The target is a bacterial integrase, or possibly one domain of it: MENWRWGRCESALRDYNDIDTYIKKIEEEIRVPYHEPDLNADIKGTRTDSDMMFDTMWTIQTHDAINQLRRKKQVITELLNECDDDTEIIIRELYLKKWPRFTLNGLVDQQIISCGRNKAIKLRRKFFEELDRELEIKTKVKL

The starting minibinder is: SDERDRERQLRRDLFLLELIFPRADGVRSFLNRNMPGASEADLRRFVERARDQLHREAAGESPAVRRAADREIEALEREVDRILANR

Backbone model:
């Protein structure tokens, strides 16, 4: 797997626990779009056709951003639910925790996971390969 | 620690930029596809609305995020100039 693909998967995992907070921030922005008062335009509900076009375009683009975040969260959640216990511990302890306390070798040496070092490396790689495939990282970002 | 705080800030900055850049590019694309014949007033108003949204999102964020928003706004203003010049 190419280094940039691994890096994107790692970034997605490190953001996983913050995704709901990010979605909430974006949803607050959609609900009340900001524009400065326009004293020349305020008579009789004076939103221009340009303002209405902007509001529609911005709302669509912002919903697309929210949907991408939701897909990212859903993919990670489903993979965590489908993987074996050792894989889940590896991913949660090394990537989902804000302050990781262990290395991969530490998880093995302290018997926090039940497999050896070579299998632990393979389990993590398998998870990352599945995550990369599911994220649709390149040409499928919009869909 | 200061290193972990810096890493957390960098990740937040990168997340915000992943929201800012595609939407600014979307504004640029919308101008070119849907408004190439719009009045100068309408083009300028459209970018003013984008400026207000991007500035609000960057308000209170790191200098890197604020500078990125400003650069995207300036690029949108140049796009309007380019549209008007090519008529």
């Amino acid at each position: 797997m190419e280094n940039w693909r691994w890096g994107r998967c790692e970034s997605a995992l490190r953001d996983y626990n913050d995704i709901d907070t990010y979605i909430k921030k974006i949803e607050e922005e959609i609900r009340v779009p900001y524009h400065e008062p326009d004293l020349n335009a305020d008579i009789k509900g004076t939103r221009t056709d340009s303002d209405m076009m902007f509001d529609t375009m911005w709302t669509i683009q912002t919903h697309d951003a929210i949907n991408q975040l939701r897909r990212k969260k859903q993919v990670i959640t489903e993979l965590l639910n489908e993987c074996d216990d050792d894989t889940e511990i590896i991913i949660r302890e090394l990537y989902l925790k804000k302050w990781p306390r262990f290395t991969l070798n530490g998880l093995v040496d302290q018997q926090i996971i039940s497999c050896g070092r070579n299998k632990a490396i393979k389990l993590r790689r398998k998870f990352f390969e599945e995550l990369d495939r599911e994220l649709e990282i390149k040409t499928k970002v919009k869909l | 620690s200061d290193e972990r705080d810096r890493e957390r800030q960098l990740r937040r900055d990168l997340f915000l930029l992943e929201l800012i850049f595609p939407r600014a590019d979307g504004v640029r694309s919308f101008l070119n596809r849907n408004m190439p014949g719009a009045s100068e007033a309408d083009l300028r108003r459209f970018v003013e609305r984008a400026r207000d949204q991007l500035h609000r999102e960057a308000a209170g964020e790191s200098p890197a995020v604020r500078r990125a928003a400003d650069r995207e706004i300036e690029a949108l203003e140049r796009e309007v100039d380019r549209i008007l010049a090519n008529r």

All structures and binding effects here are computed predictions, and none is an experimental measurement.

We begin by examining the binder replacements R12E and F15L. Predicted binding is diminished, so the starting design remains the baseline. E12 trades an unfavorable approach to the positive target K25 for contact with target Y22. L15 still touches target Y22 but loses target L69. The lost packing may outweigh the charge relief, although paired replacements cannot be judged separately.

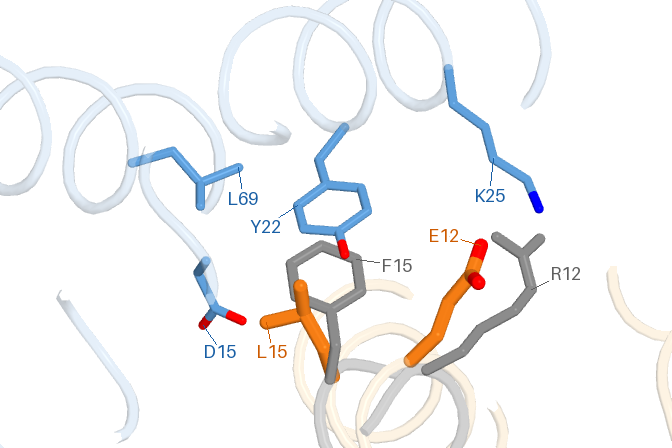
Binder R12E and F15L beside target D15, Y22, K25 and L69, with old side chains gray, new ones orange and target residues blue. The close-ups each come from a single predicted structure, whose polar contacts are dashed; the discussion ignores those that don't recur across predictions.

The E18S, R49T variant seems, in the model, to bind far less strongly than the baseline. Binder E18 only grazes target K72, whereas binder R49 lies against target H35 and F54 and forms salt bridges with target D51 and D55. Threonine has neither arginine's reach nor its charge, making R49T the likelier cause. The variant cannot be placed reliably, so its own contacts are unknown.

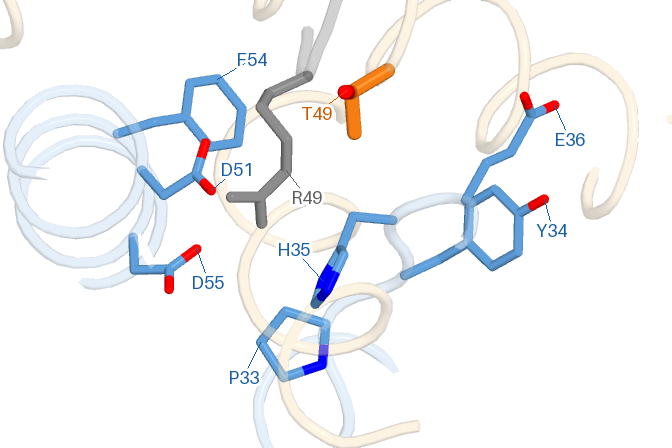
Binder R49T, overlaid on the baseline pose, with target H35, D51, F54 and D55.

Given R49W and L54V, the model expects greatly diminished binding and finds no dependable arrangement of the complex. Tryptophan offers a broad surface but cannot replace the salt bridges to the target aspartates. Valine, meanwhile, shortens the binder side chain that rested on target W58. Either could contribute.

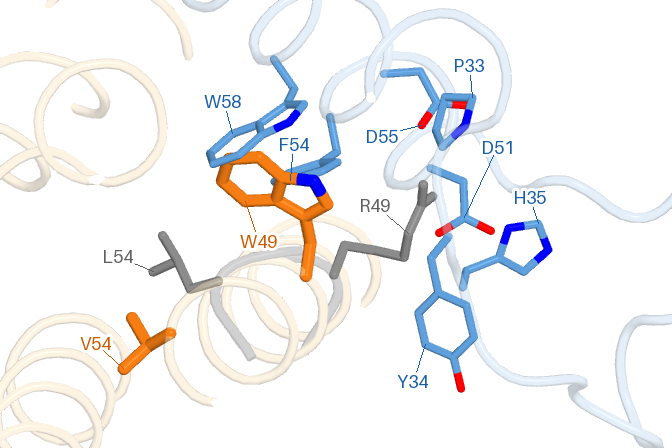
Binder R49W and L54V, overlaid on the baseline pose, with target D51, F54, D55 and W58.

The prediction for L54E with R56Y is a large loss, again without a trustworthy structure. Glutamate puts a charge where leucine met target W58, and burying an unpaired charge is generally costly. Tyrosine may also disturb the contact that binder R56 made with target Y34.

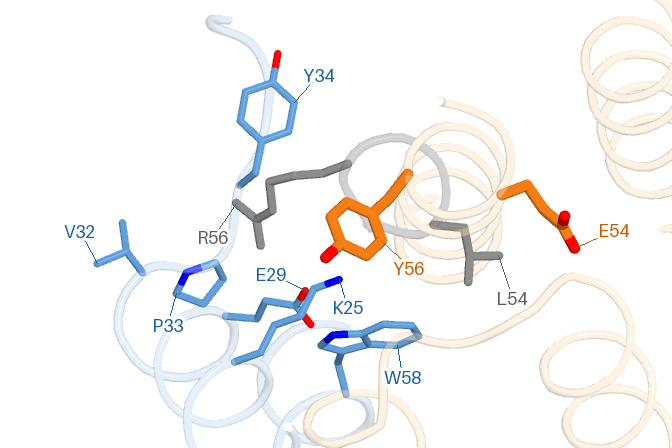
Binder L54E and R56Y, overlaid on the baseline pose, with target E29, Y34 and W58.

Here R49M and R56V are examined. Computed binding is greatly diminished, and the binder's placement is uncertain. Methionine resembles the long nonpolar stem of arginine without its charged tip. This suggests that pairing with target D51 and D55 matters, though shortening binder R56 beside target Y34 could also be responsible.

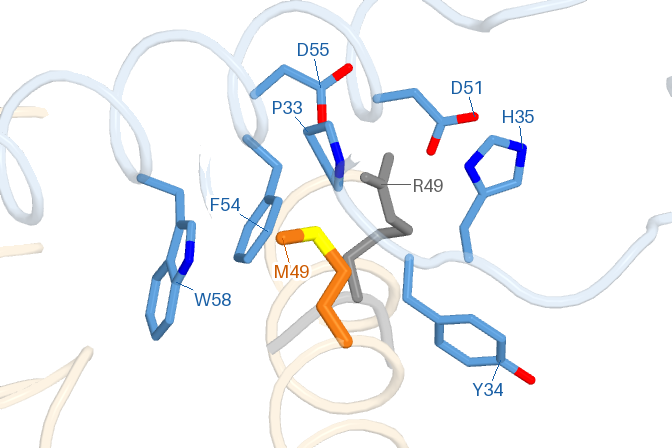
Binder R49M, overlaid on the baseline pose, with target H35, D51, F54 and D55.

The R49H, R56L variant is likewise predicted to bind far less strongly than the baseline, with no clear binding geometry. Histidine is short and mostly uncharged at neutral pH, so it probably serves the target aspartates poorly. As before, the removal of binder R56 complicates the inference.

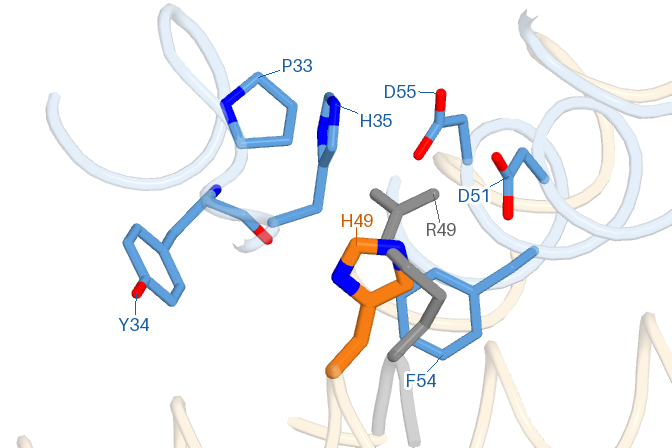
Binder R49H, overlaid on the baseline pose, with target H35, D51, F54 and D55.

With E18I and F46H, expected binding falls sharply. Binder F46 normally sits against target M53, F54 and M57, a nonpolar helical surface that may not suit the more polar histidine. Binder E18 is peripheral, but without a reliable model of this complex its role cannot be excluded.

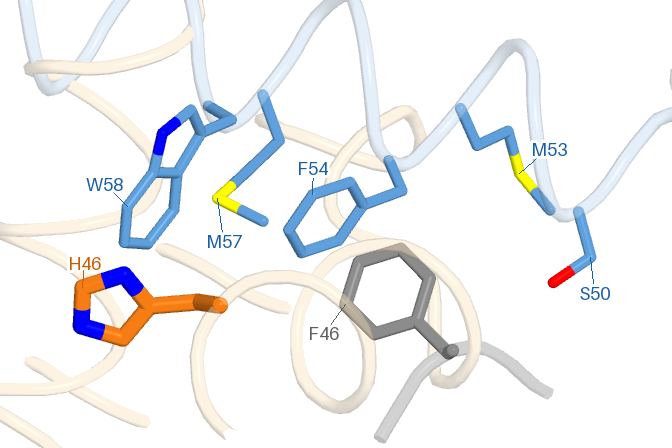
Binder F46H, overlaid on the baseline pose, with target M53, F54 and M57.

The computed result for R23L with F46V is essentially no change, and the baseline stays. L23 keeps arginine's contacts with target W58 and Q61, while V46 only brushes target F54. Nearby, binder M35 leaves target M53 and binder D42 loses its backbone hydrogen bond to target S50. In the first helix, binder F15 exchanges target L69 for I26, and binder L16 meets target K25. These new contacts may offset the losses.

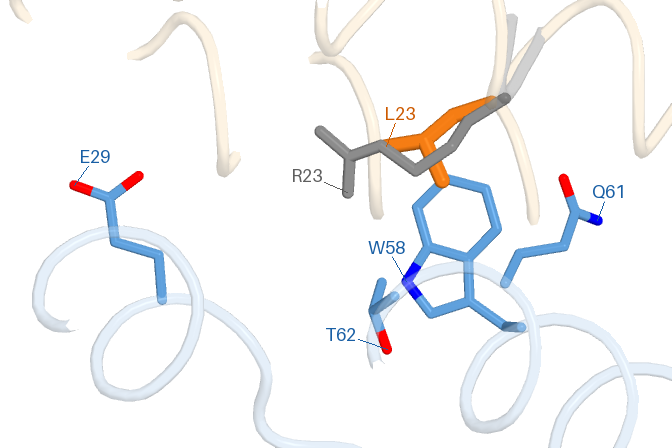
Binder R23L with target E29, W58, Q61 and T62.

Now consider L19M and F46I. Predicted binding is greatly diminished, and no convincing complex emerges. Binder L19 fits against target I26 and A65, where the longer methionine may be awkward. Isoleucine removes the ring at binder position 46, but the similar valine was tolerated alongside R23L, so ring loss alone is an incomplete explanation.

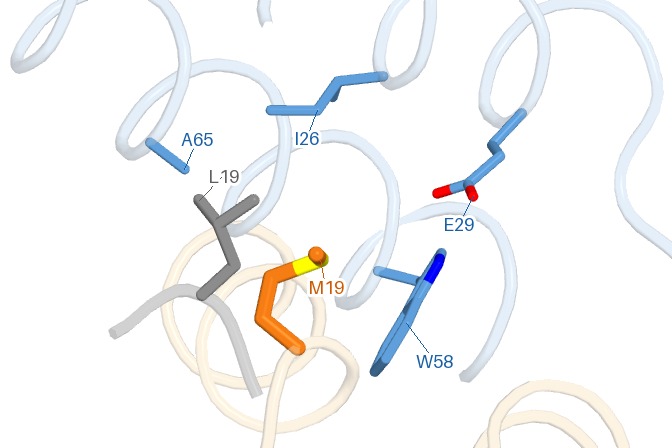
Binder L19M, overlaid on the baseline pose, with target I26, E29, W58 and A65.

In the model, the R8Y, P22Q variant binds far more strongly, and it becomes the new baseline. Binder R8 touched target W99 but sat close to the like-charged target K98. Neutral Y8 removes that repulsion and lightly touches target D18 and K98. Q22 skims target Q61 just as proline did, but glutamine is better suited to a helix. The backbone of binder E57 also gains a hydrogen bond to target K25. Charge relief and a more regular first helix are both plausible reasons, and this design does not separate them.

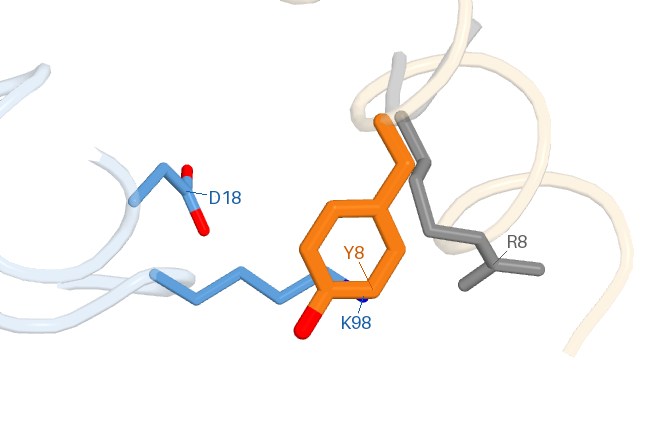
Binder R8Y with target D18 and K98, the earlier binder overlaid on the variant's pose.

Given R11K and R45K, the model expects roughly unaltered binding, and neither is kept. Binder R11 formed salt bridges with target D15 and D18. K11 retains the latter, and it also lies against target R14 and hydrogen bonds to its backbone. K45 preserves the bridge to target D51. Keeping the positive charges appears to preserve much of the chemistry.

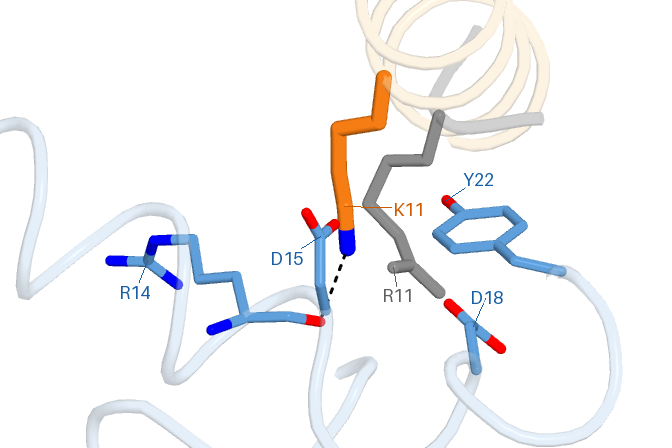
Binder R11K with target R14, D15, D18 and Y22.

The prediction for F15T with Q53R is no appreciable change, so the baseline stands. T15 gives up target I26 and L69, keeps target Y22 and hydrogen bonds to target D15, while binder L16 joins it against target Y22. R53 keeps glutamine's packing with target F54 and W58 and adds hydrogen bonds to the backbone of target E29 and V32. New polar contacts may balance the lost nonpolar ones.

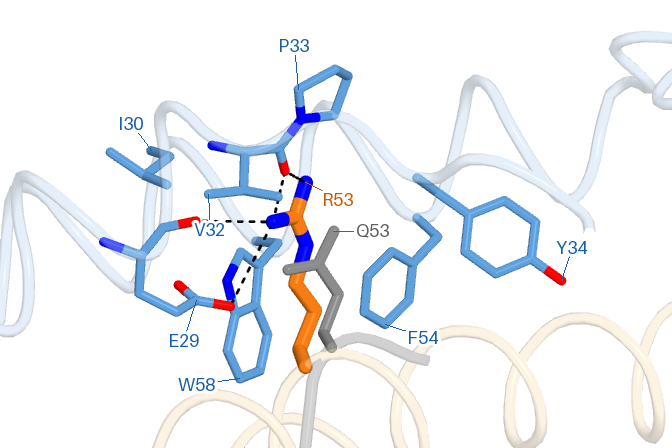
Binder Q53R with target E29, V32, F54 and W58.

Here R23N and R49Y are examined. Modelled binding drops steeply, leaving the geometry unresolved. In the baseline, binder R23 runs along target W58, Q61 and T62 and hydrogen bonds to the latter two, a span probably too long for asparagine. Tyrosine removes the charge that faces target D51 and D55. Every replacement of binder R49 has accompanied a large predicted loss, though always with a second replacement.

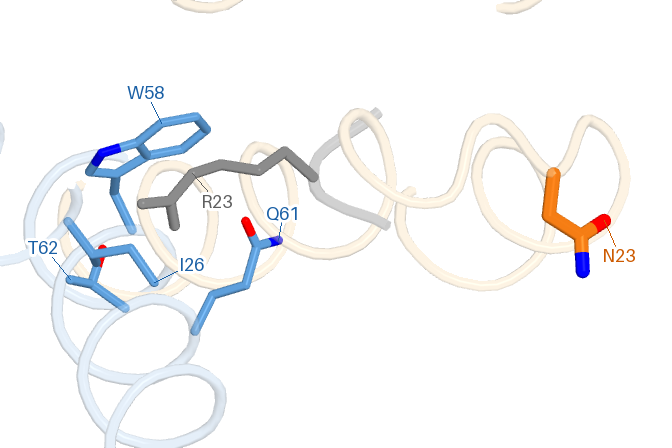
Binder R23N, overlaid on the baseline pose, with target I26, W58, Q61 and T62.

The F15E, D42H variant is predicted to bind less strongly than the baseline. E15 still meets target Y22, but it loses target I26 and L69 and brings a negative charge near target D15. H42 keeps the backbone hydrogen bond to target S50, shifts its packing to target T46 and hydrogen bonds to that residue's backbone. The glutamate looks the more likely liability.

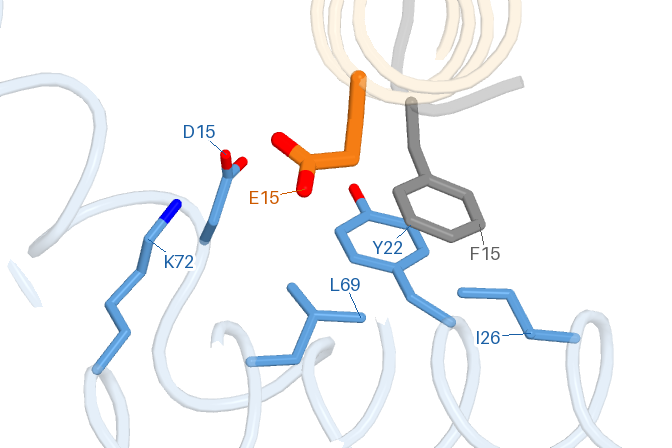
Binder F15E with target D15, Y22, I26 and L69.

With A50V and E57R, the model expects diminished binding. V50 contacts target F54 as alanine did. R57 gains packing and a salt bridge with target E29 but loses the backbone hydrogen bond to target K25. The contacts do not clearly explain the result, though that lost bond or valine's poorer fit in a helix may contribute.

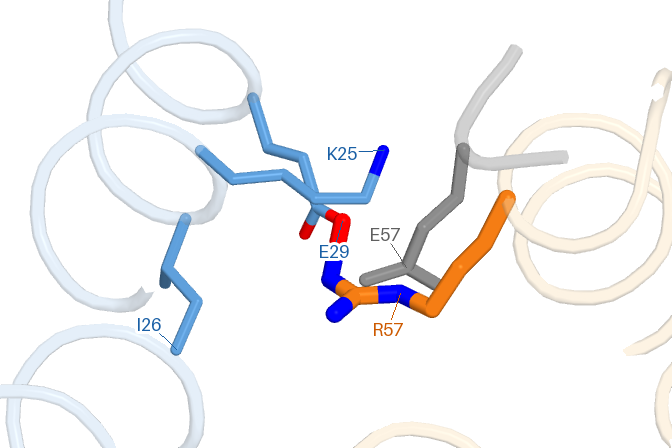
Binder E57R with target K25, I26 and E29.

The computed result for R11A with N34F is about no change, and neither is carried forward. A11 gives up the salt bridges to target D15 and D18, while binder position 34 makes no lasting target contact before or after. Binder R23 gains a salt bridge to target E29. Either this compensates, or the bridges from binder R11 contribute little.

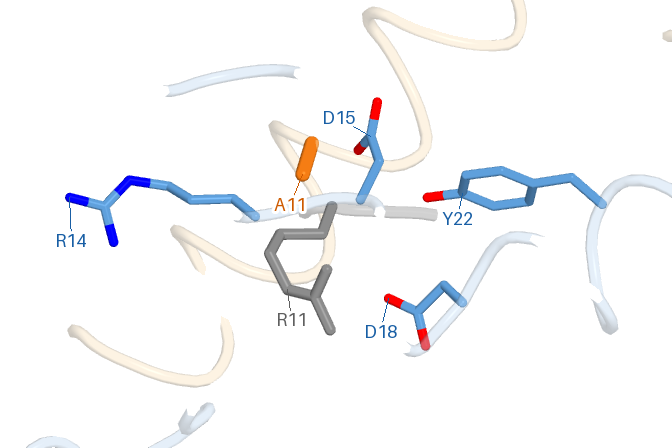
Binder R11A with target R14, D15, D18 and Y22.

Now consider D5E and Q53F. Predicted binding is enhanced, and both enter the baseline. Binder position 5 has no persistent target contact in either form. F53 meets target F54 and W58 as glutamine did, but presents an aromatic ring to these aromatic neighbors. That match is the likelier explanation, although it is not tested alone. Elsewhere, binder R11 gains hydrogen bonds to target S11, and binder R23 forms a salt bridge with target E29.

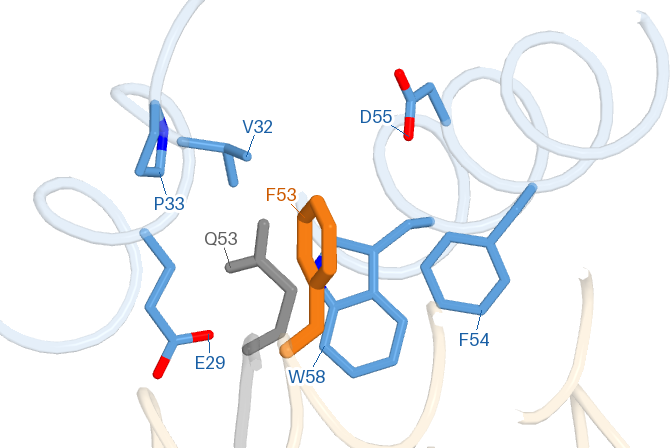
Binder Q53F with target E29, V32, F54 and W58.

The F21A, E57A variant seems, by prediction, to bind less strongly than this baseline. A57 keeps the backbone hydrogen bond to target K25 but loses both the packing and the charge repulsion with target E29. Binder Y8 loses its packing on target D18, while binder R23 and V27 gain contact with target Q61 and W58, respectively. Binder position 21 makes no steady contact with the target, so any effect there is probably indirect. These mixed changes leave the cause unclear.

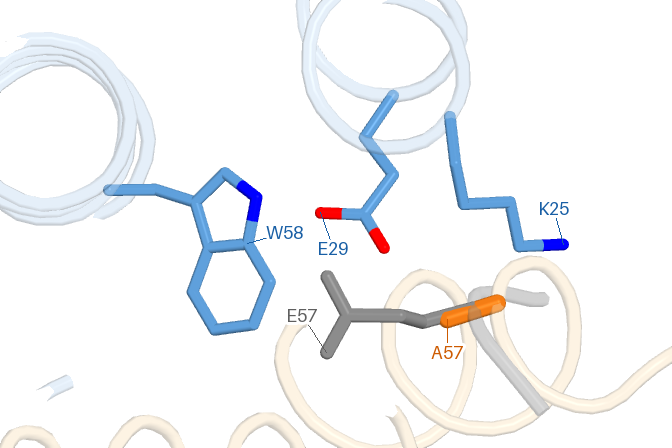
Binder E57A with target K25, E29 and W58.

The best design carries D5E, R8Y, P22Q and Q53F and is predicted to bind far more strongly than the start, with a confidently modelled interface: SDEREREYQLRRDLFLLELIFQRADGVRSFLNRNMPGASEADLRRFVERARDFLHREAAGESPAVRRAADREIEALEREVDRILANR

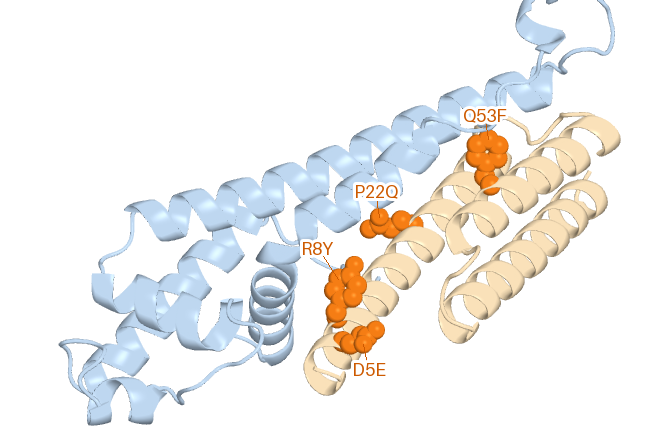
The final complex, with the target pale blue, the binder pale orange and side chains that differ from the start as orange spheres.

The predictions favor a binder that covers the nonpolar face formed by target M53, F54, M57 and W58. Binder V27, F30, M35, F46, A50, F53 and L54 do this, with a small side chain at 50 and an aromatic one at 53. Beside that face, target D51 and D55 suit long, positive partners: arginine at binder position 49, and arginine or lysine at 45. A second patch, target Y22, I26 and L69, takes the hydrophobic binder F15 and L19. Binder position 23 appears to need enough nonpolar length to lie along target W58, as arginine and leucine do. A neutral residue at binder position 8 and a helix-compatible one at 22 are favored as a pair, while position 11 appears tolerant.

The predictions argue against removing binder R49, placing negative charge at binder positions 15 or 54, and putting asparagine at 23 or histidine at 46. Designs that replace binder L19, A50, R56 or E57 also fare worse. Each of these cautions rests on paired replacements, and the most consistent is to keep R49 facing the target's aspartates.